# Mutating a nanobody against the Ig-like domain of a cytochrome c-type biogenesis protein H

A methionine flanked by prolines stands out at this site, on a loop with arginines nearby. The target is the cytochrome c-type biogenesis protein H Ig-like domain-containing protein from Nitrosomonadaceae, possibly just one domain of it, and the binder is a 116-residue nanobody. All structures and binding changes here are computed by a predictive model, not measured.

Target sequence: MNPFTAAANPTSGTLSGTVTLSASIAGKASPEDTLFIFARSTEGPPMPRAITVKKVKDLPVSFLLTDGMGARPDLKISNVPQLIITARISKSGKAMPESGDLQGLSQKVKPGDKDISIVIDQQIP

Starting nanobody: QVQLQESGGGLVQAGGSLRLSCVASGRSVRDLINVWFRQAPGKERKFVAAIDVEGTYYAESVKGRFTISRDNAKNTVHLQMNSLKPEDTAVYYCHSFDFDTLQEYWGKGTQVTVSS

In silico complex, binder last:
Amino acid sequence: MNPFTAAANPTSGTLSGTVTLSASIAGKASPEDTLFIFARSTEGPPMPRAITVKKVKDLPVSFLLTDGMGARPDLKISNVPQLIITARISKSGKAMPESGDLQGLSQKVKPGDKDISIVIDQQIP
Amino acid sequence: QVQLQESGGGLVQAGGSLRLSCVASGRSVRDLINVWFRQAPGKERKFVAAIDVEGTYYAESVKGRFTISRDNAKNTVHLQMNSLKPEDTAVYYCHSFDFDTLQEYWGKGTQVTVSS
């Protein structure tokens, strides 16, 4: 565990940014609702490579996802070329989506990307 | 708590088809990420296909030949394998990941052998 900070450093083990809640749907969320923020590869197994949990009342919130925060040790941010980050407000407290949950997705991102902005602006039908 | 039981493996000629099934108990398959992995002798276990409530996912080597599906009424996940090649020979494992508990579950595997 000695990641370099230089360009030759395998910096690819992180993703960071902020999550905001769109004003248009903010009234559908309650402050104590669970907010899941997780990264999945665009290809291969869909299990999260990193996941963190916040509350709606924390929004707008910064996140940092790192290798080691995922479903399995071999599912890392750093070992795939592209990911999508999901921010999901869960009404039930469960991470898997249900009708009525709110979410937003990042654009495709690469390991090590910073300043990723995610807007929660969709309601799951 | 979740138990997985595979079936449908066997011996098939190249170009043939097989349909694998994985019956789950303890949780609804709609609430899980359901995955097929395979392992050839002496090799690492490799991802084949997955299905969750949001969609289906395939390894490049099987796209267009394999189809994963879910039957919620029977709590079963299927893998339809068409245009089989000798390279598809492996033990196929059903796997489920519970996003709520971060627990993973594995079946015991079913052998698929594709003869040339």
């Amino acid at each position: 565990m000695n990641p370099f900070t230089a360009a030759a450093n395998p910096t690819s083990g992180t993703l960071s940014g902020t999550v905001t809640l769109s004003a248009s749907i903010a009234g559908k969320a309650s402050p104590e609702d669970t907010l899941f923020i997780f990264a999945r590869s665009t290809e291969g197994p869909p299990m999260p490579r990193a996941i963190t949990v916040k509350k709606v009342k924390d929004l707008p919130v910064s996140f940092l996802l790192t290798d080691g925060m995922g479903a399995r040790p071999d599912l890392k941010i750093s070992n795939v070329p592209q990911l999508i980050i999901t921010a999901r407000i869960s009404k039930s407290g469960k991470a898997m989506p249900e009708s009525g949950d709110l979410q937003g997705l990042s654009q495709k991102v690469k390991p090590g990307d910073k300043d990723i902005s995610i807007v929660i602006d969709q309601q799951i039908p | 708590q979740v138990q997985l039981q595979e079936s449908g493996g066997g011996l098939v000629q190249a170009g043939g088809s097989l349909r694998l099934s994985c019956v789950a108990s303890g949780r609804s398959v709609r609430d899980l990420i359901n995955v097929w992995f395979r392992q050839a002798p002496g090799k690492e276990r490799k991802f084949v296909a997955a299905i969750d409530v949001e969609g289906t996912y395939y390894a490049e080597s099987v796209k267009g030949r394999f189809t994963i599906s879910r039957d919620n009424a029977k709590n079963t996940v299927h893998l339809q394998m068409n245009s089989l090649k000798p390279e598809d020979t492996a033990v196929y494992y059903c796997h489920s990941f519970d996003f709520d508990t971060l627990q993973e579950y594995w079946g015991k595997g079913t052998q698929v052998t594709v003869s040339s």

Numbering is sequential along each chain and follows no antibody scheme. At the start, the target's Pro45-Pro46-Met47-Pro48 loop lies against the binder's Ile33, Val35, Phe37, Phe47, Ala50, Tyr57, Phe97 and Phe99. Around it, acidic binder side chains pair with the target's Arg40, Arg72 and Arg88.

1. So, the V53I and D100F variant versus the starting design: it is predicted to bind much more weakly. In CDR3, Asp100 hydrogen-bonds to the backbone of target Ala95, whereas phenylalanine only rests against target Gly93 and Lys94. In CDR2, Ile53 adds contact with target Met96. The lost hydrogen bond is a plausible cause, though the mutations are not tested separately.

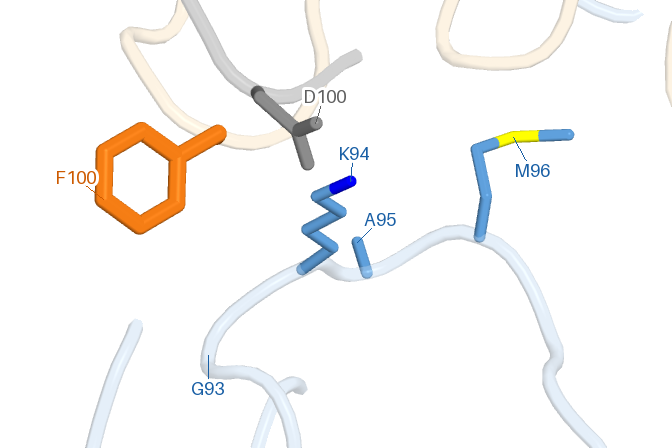
D100F beside target Gly93, Lys94, Ala95 and Met96, with the old side chain gray, the new one orange and the target's residues blue. Throughout, dashed lines are the polar contacts of just the one model drawn; only those that persist from model to model count as bonds in the text.

2. E54S with Y57T is expected to make the nanobody a looser binder than the start. Glu54 forms salt bridges with target Arg40 and Arg88, and Tyr57 lies against target Pro46. Serine and threonine seem too short to reach from CDR2, and neither keeps a lasting contact.

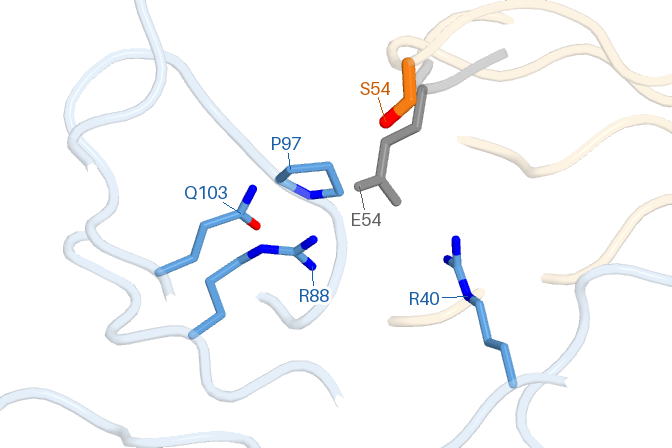
E54S with target Arg40, Arg88 and Pro97.

3. Here F97I and E104L are examined, and predicted binding is greatly diminished. In the starting CDR3, Phe97 sits against target Met47, Pro48 and Ala71, while Glu104 pairs with target Arg72. The model cannot place this variant reliably, so there are no new contacts to interpret.

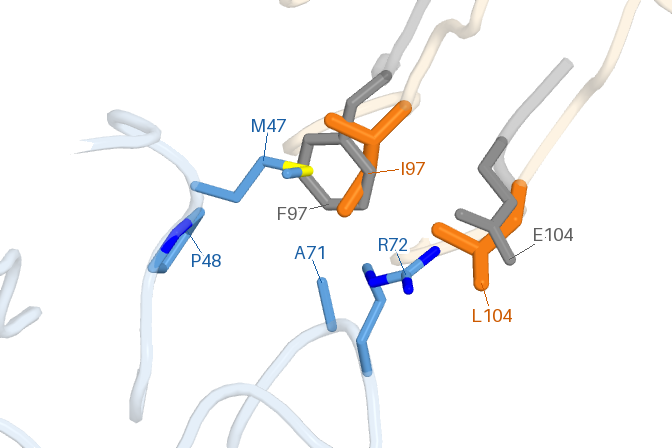
F97I and E104L with target Met47, Pro48, Ala71 and Arg72.

4. F99H versus the start: the variant is modelled as binding far more weakly. Phe99 in CDR3 covers a hydrophobic patch made of target Phe38, Pro48, Ile51, Ala95 and Met96. Histidine loses Phe38 and Ile51, suggesting that a smaller, more polar ring suits this surface poorly.

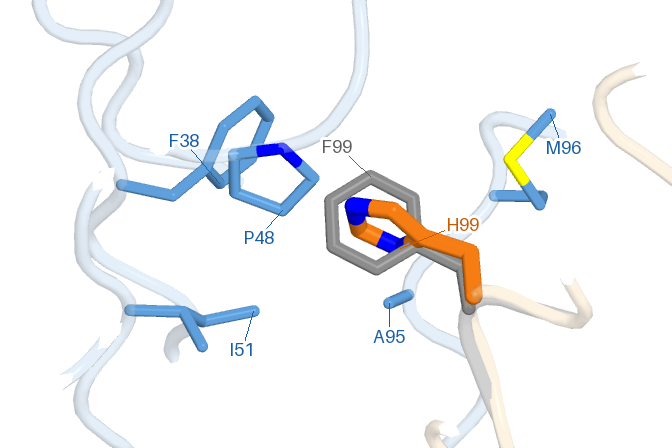
F99H with target Phe38, Pro48, Ile51, Ala95 and Met96.

5. F99Q is predicted to give a looser binder than the start. Glutamine keeps target Pro48 and Ala95 but gives up Phe38, Ile51 and Met96, probably because its amide is a poor partner for nonpolar groups. The contacts do not explain why it costs less than histidine.

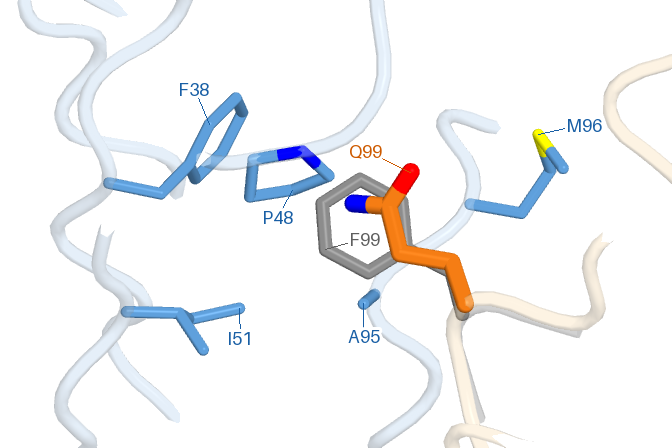
F99Q with target Phe38, Pro48, Ile51, Ala95 and Met96.

6. Here the mutation is E104N, and computed binding is enhanced. Asparagine gives up the salt bridge to target Arg72 but still lies against that residue, and it hydrogen-bonds to the backbone of target Ala71. The binder's framework Trp106 also comes to rest on Arg72. This fit may be worth more than an ion pair competing with water. E104N is carried forward.

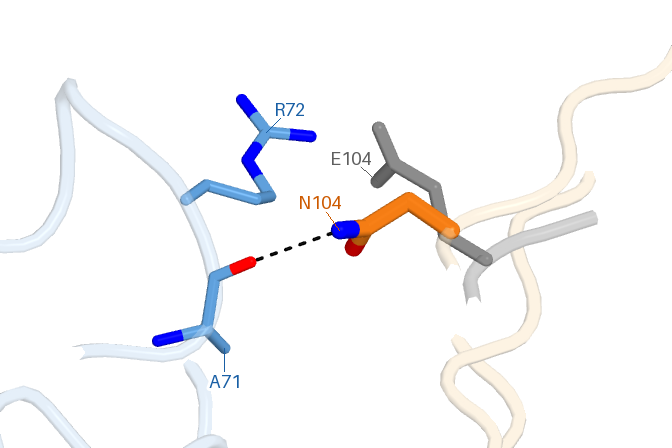
E104N with target Ala71 and Arg72.

7. So, I33V with E54Y versus the best design so far: predicted binding is much weaker. In CDR1, the shorter Val33 keeps target Pro46 and Met47 but loses Met96. Tyr54 leans on target Arg40 and hydrogen-bonds to Arg88, yet offers them no negative charge. Either loss could be responsible.

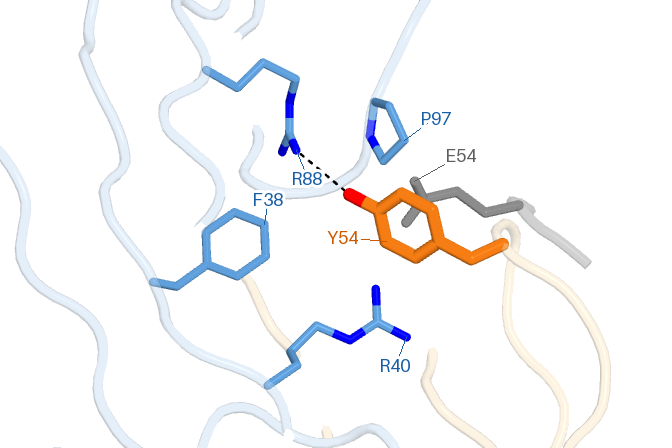
E54Y with target Phe38, Arg40, Arg88 and Pro97.

8. E54Q with H95V is expected to make a far looser binder than the best design so far. Gln54 has glutamate's shape, but trades the salt bridges for a hydrogen bond to target Arg40. At the base of CDR3, Val95 loses the histidine's contact with target Met47. Target Arg72 also loses the binder's Trp106 and ends up near the binder's Arg45, a like charge, so the cost may have several sources.

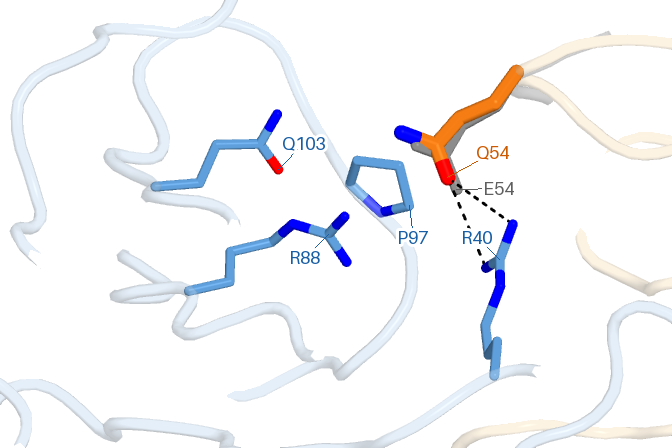
E54Q with target Arg40, Arg88 and Pro97.

9. Here F99M and L102I are examined, and modelled binding is enhanced. Met99 reaches the whole patch that phenylalanine covers, including target Phe38 and Ile51, and its flexible, nonpolar chain may settle there more easily. Ile102 only brushes target Ile51 and Gly70, much as leucine brushes Ala71. Elsewhere, binder Asp31 gains a salt bridge to target Lys94. Neither mutation can be credited alone, and both are carried forward.

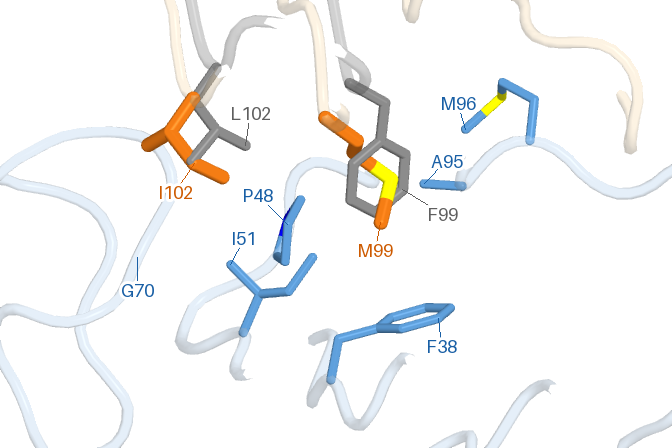
F99M and L102I with target Phe38, Pro48, Ile51, Gly70, Ala95 and Met96.

10. D31Y with M99Y versus the best design so far: the variant is predicted to bind far more weakly. In CDR1, Tyr31 loses the salt bridge to target Lys94 and merely grazes Met96. Tyr99 misses target Phe38 and Ile51, as histidine and glutamine do, which is consistent with a patch that disfavors polar groups.

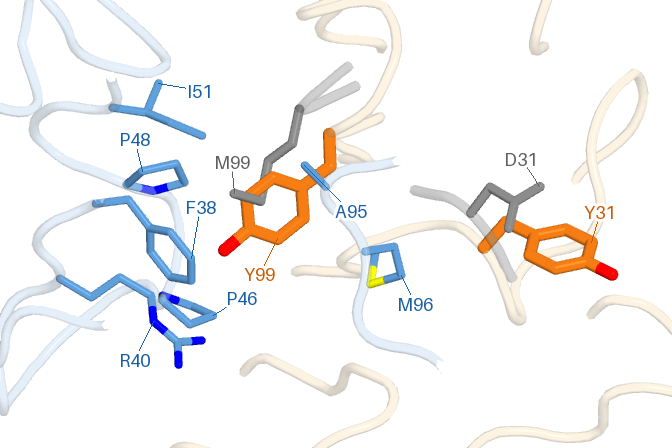
M99Y and D31Y with target Phe38, Pro48, Ile51, Ala95 and Met96.

11. I33E with I102L is expected to loosen binding greatly relative to the best design so far. Glu33 keeps target Met47 and Met96, adds Pro46 and forms a salt bridge with Arg40, while binder residue 102 stays marginal. The contacts alone do not explain the drop. One possibility is the cost of stripping water from a carboxylate among nonpolar side chains.

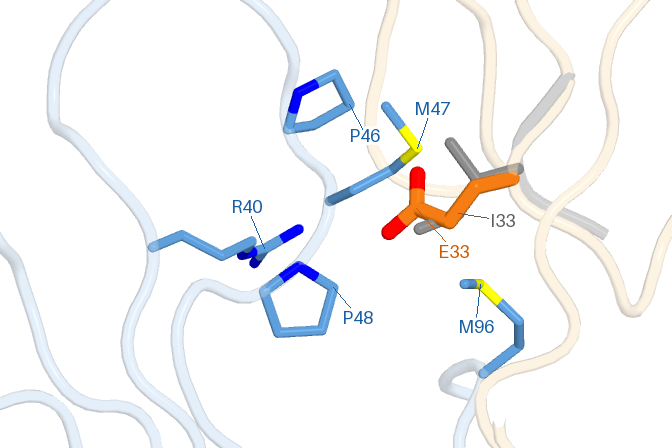
I33E with target Arg40, Pro46, Met47 and Met96.

12. Here the pair is D31K and I33F, and computed binding is sharply diminished. Lys31 reverses the charge that pairs with target Lys94, and that salt bridge goes. Phe33 adds target Pro46 and Pro48, but binder Phe37 leaves target Met47 and binder Glu54 leaves target Pro97. The larger ring may be shifting its neighbors, although the charge reversal could also matter.

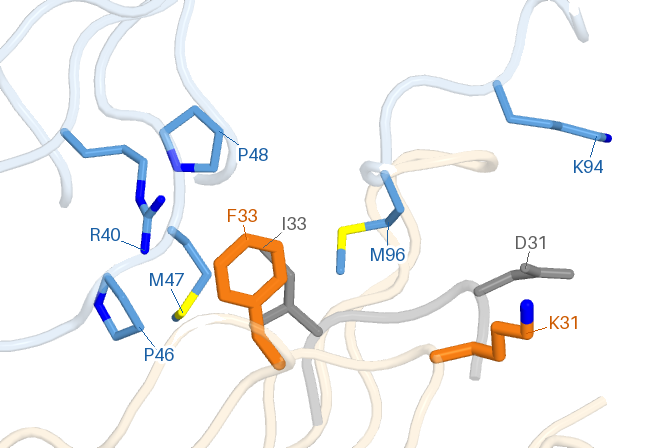
I33F and D31K with target Pro46, Met47, Pro48, Lys94 and Met96.

13. So, F97W versus the best design so far: modelled binding is much weaker. Tryptophan keeps target Met47, Pro48 and Ala71 and even adds a hydrogen bond to the Ala71 backbone. These contacts do not account for the result, though the indole may be too bulky to sit comfortably.

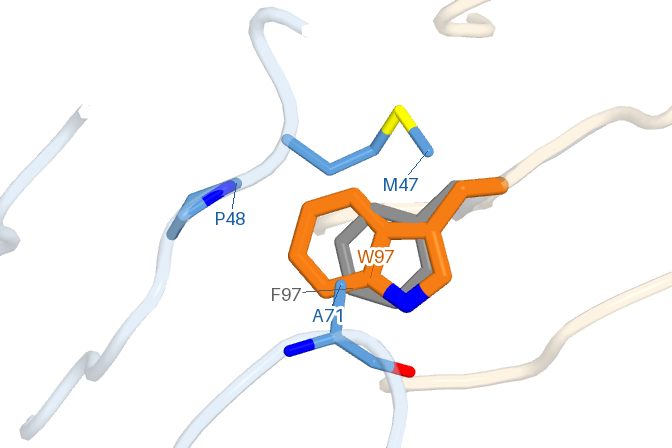
F97W with target Met47, Pro48 and Ala71.

14. D31T is predicted to leave binding about as tight as in the best design so far, and it is not kept. Threonine loses the salt bridge to target Lys94 and only skims Met96, so that ion pair appears to contribute little. Its loss alone is therefore unlikely to explain variants 10 and 12.

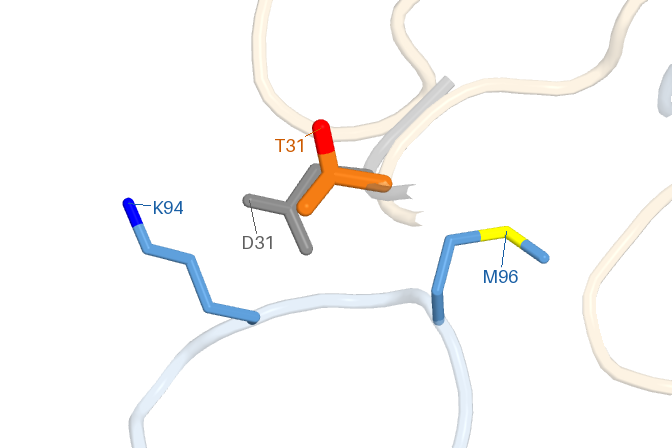
D31T with target Lys94 and Met96.

15. Here Y57R and Q103E are examined, and predicted binding is enhanced. Arg57 preserves tyrosine's contact with target Pro46 and adds hydrogen bonds to the backbone of target Ser41, Glu43 and Gly44. A long side chain tipped with donors is well suited to a loop's carbonyls. Binder residue 103 makes no lasting contact before or after, so Arg57 is the likelier contributor, though it is not tested alone. The gain comes despite binder Asp31 losing its salt bridge. Both mutations are carried forward.

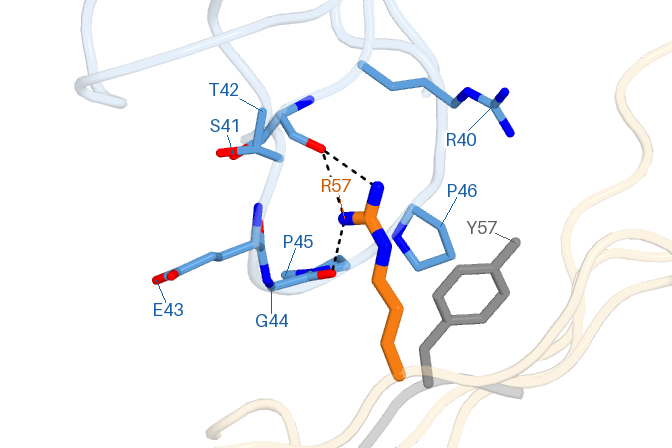
Y57R with target Ser41, Glu43, Gly44 and Pro46.

16. I33V with D52L versus the best design so far: the variant is expected to bind more weakly. Val33 loses target Pro46, while Leu52 in CDR2 touches that proline in place of the aspartate's contact with target Met96. Binder Met99 also slips off target Ile51. Both variants containing I33V fare worse, hinting that valine is too small, but each carries another mutation.

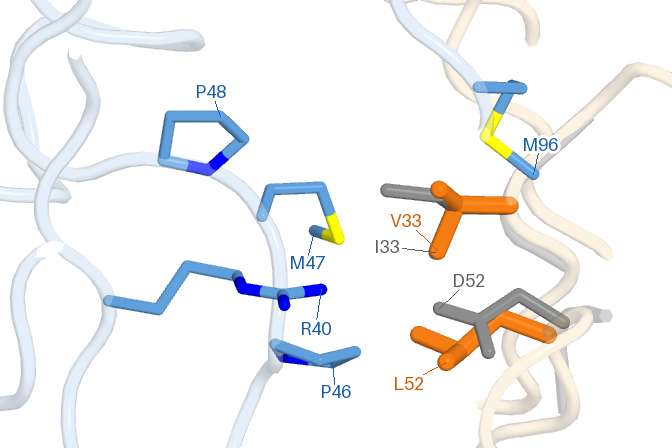
I33V and D52L with target Arg40, Pro46, Met47 and Met96.

The best design overall is variant 15, which carries Y57R, F99M, L102I, Q103E and E104N. It is predicted to bind far better than the start, with a confidently modelled interface.

Final nanobody: QVQLQESGGGLVQAGGSLRLSCVASGRSVRDLINVWFRQAPGKERKFVAAIDVEGTRYAESVKGRFTISRDNAKNTVHLQMNSLKPEDTAVYYCHSFDMDTIENYWGKGTQVTVSS

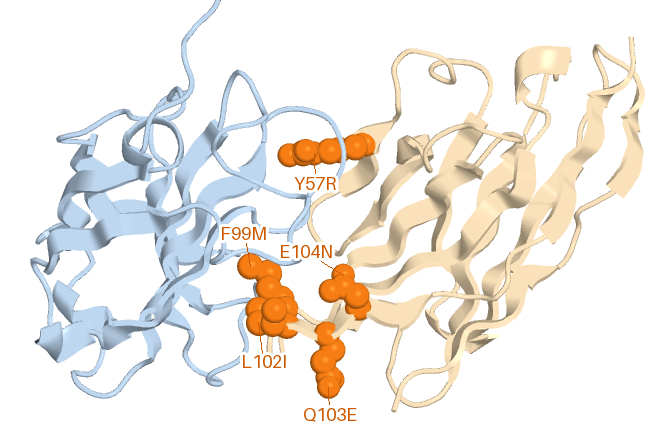
The whole final complex, with the target pale blue, the binder pale orange and the side chains that differ from the start as orange spheres.

Against this target, the predictions favor a closely sized nonpolar surface around the Met47 loop, with Ile33 and Phe97 on the binder supported by framework Val35, Phe37 and Phe47. Binder position 99 does best with a nonpolar side chain that reaches target Phe38 and Ile51, as phenylalanine and the final methionine both do.

Around that core, they favor a glutamate at binder position 54 for target Arg40 and Arg88. They also favor side chains that hydrogen-bond to the target's loop backbones: Arg57, Asp100 and Asn104. Salt bridges to target Lys94 and Arg72 appear dispensable.

The clearest things to avoid in the binder are polar residues at 99 and tryptophan at 97. Paired mutations argue, less directly, against removing the charge at 54, losing the hydrogen bond at 100, or changing the size or charge of residue 33. Added contacts alone do not ensure tighter predicted binding here.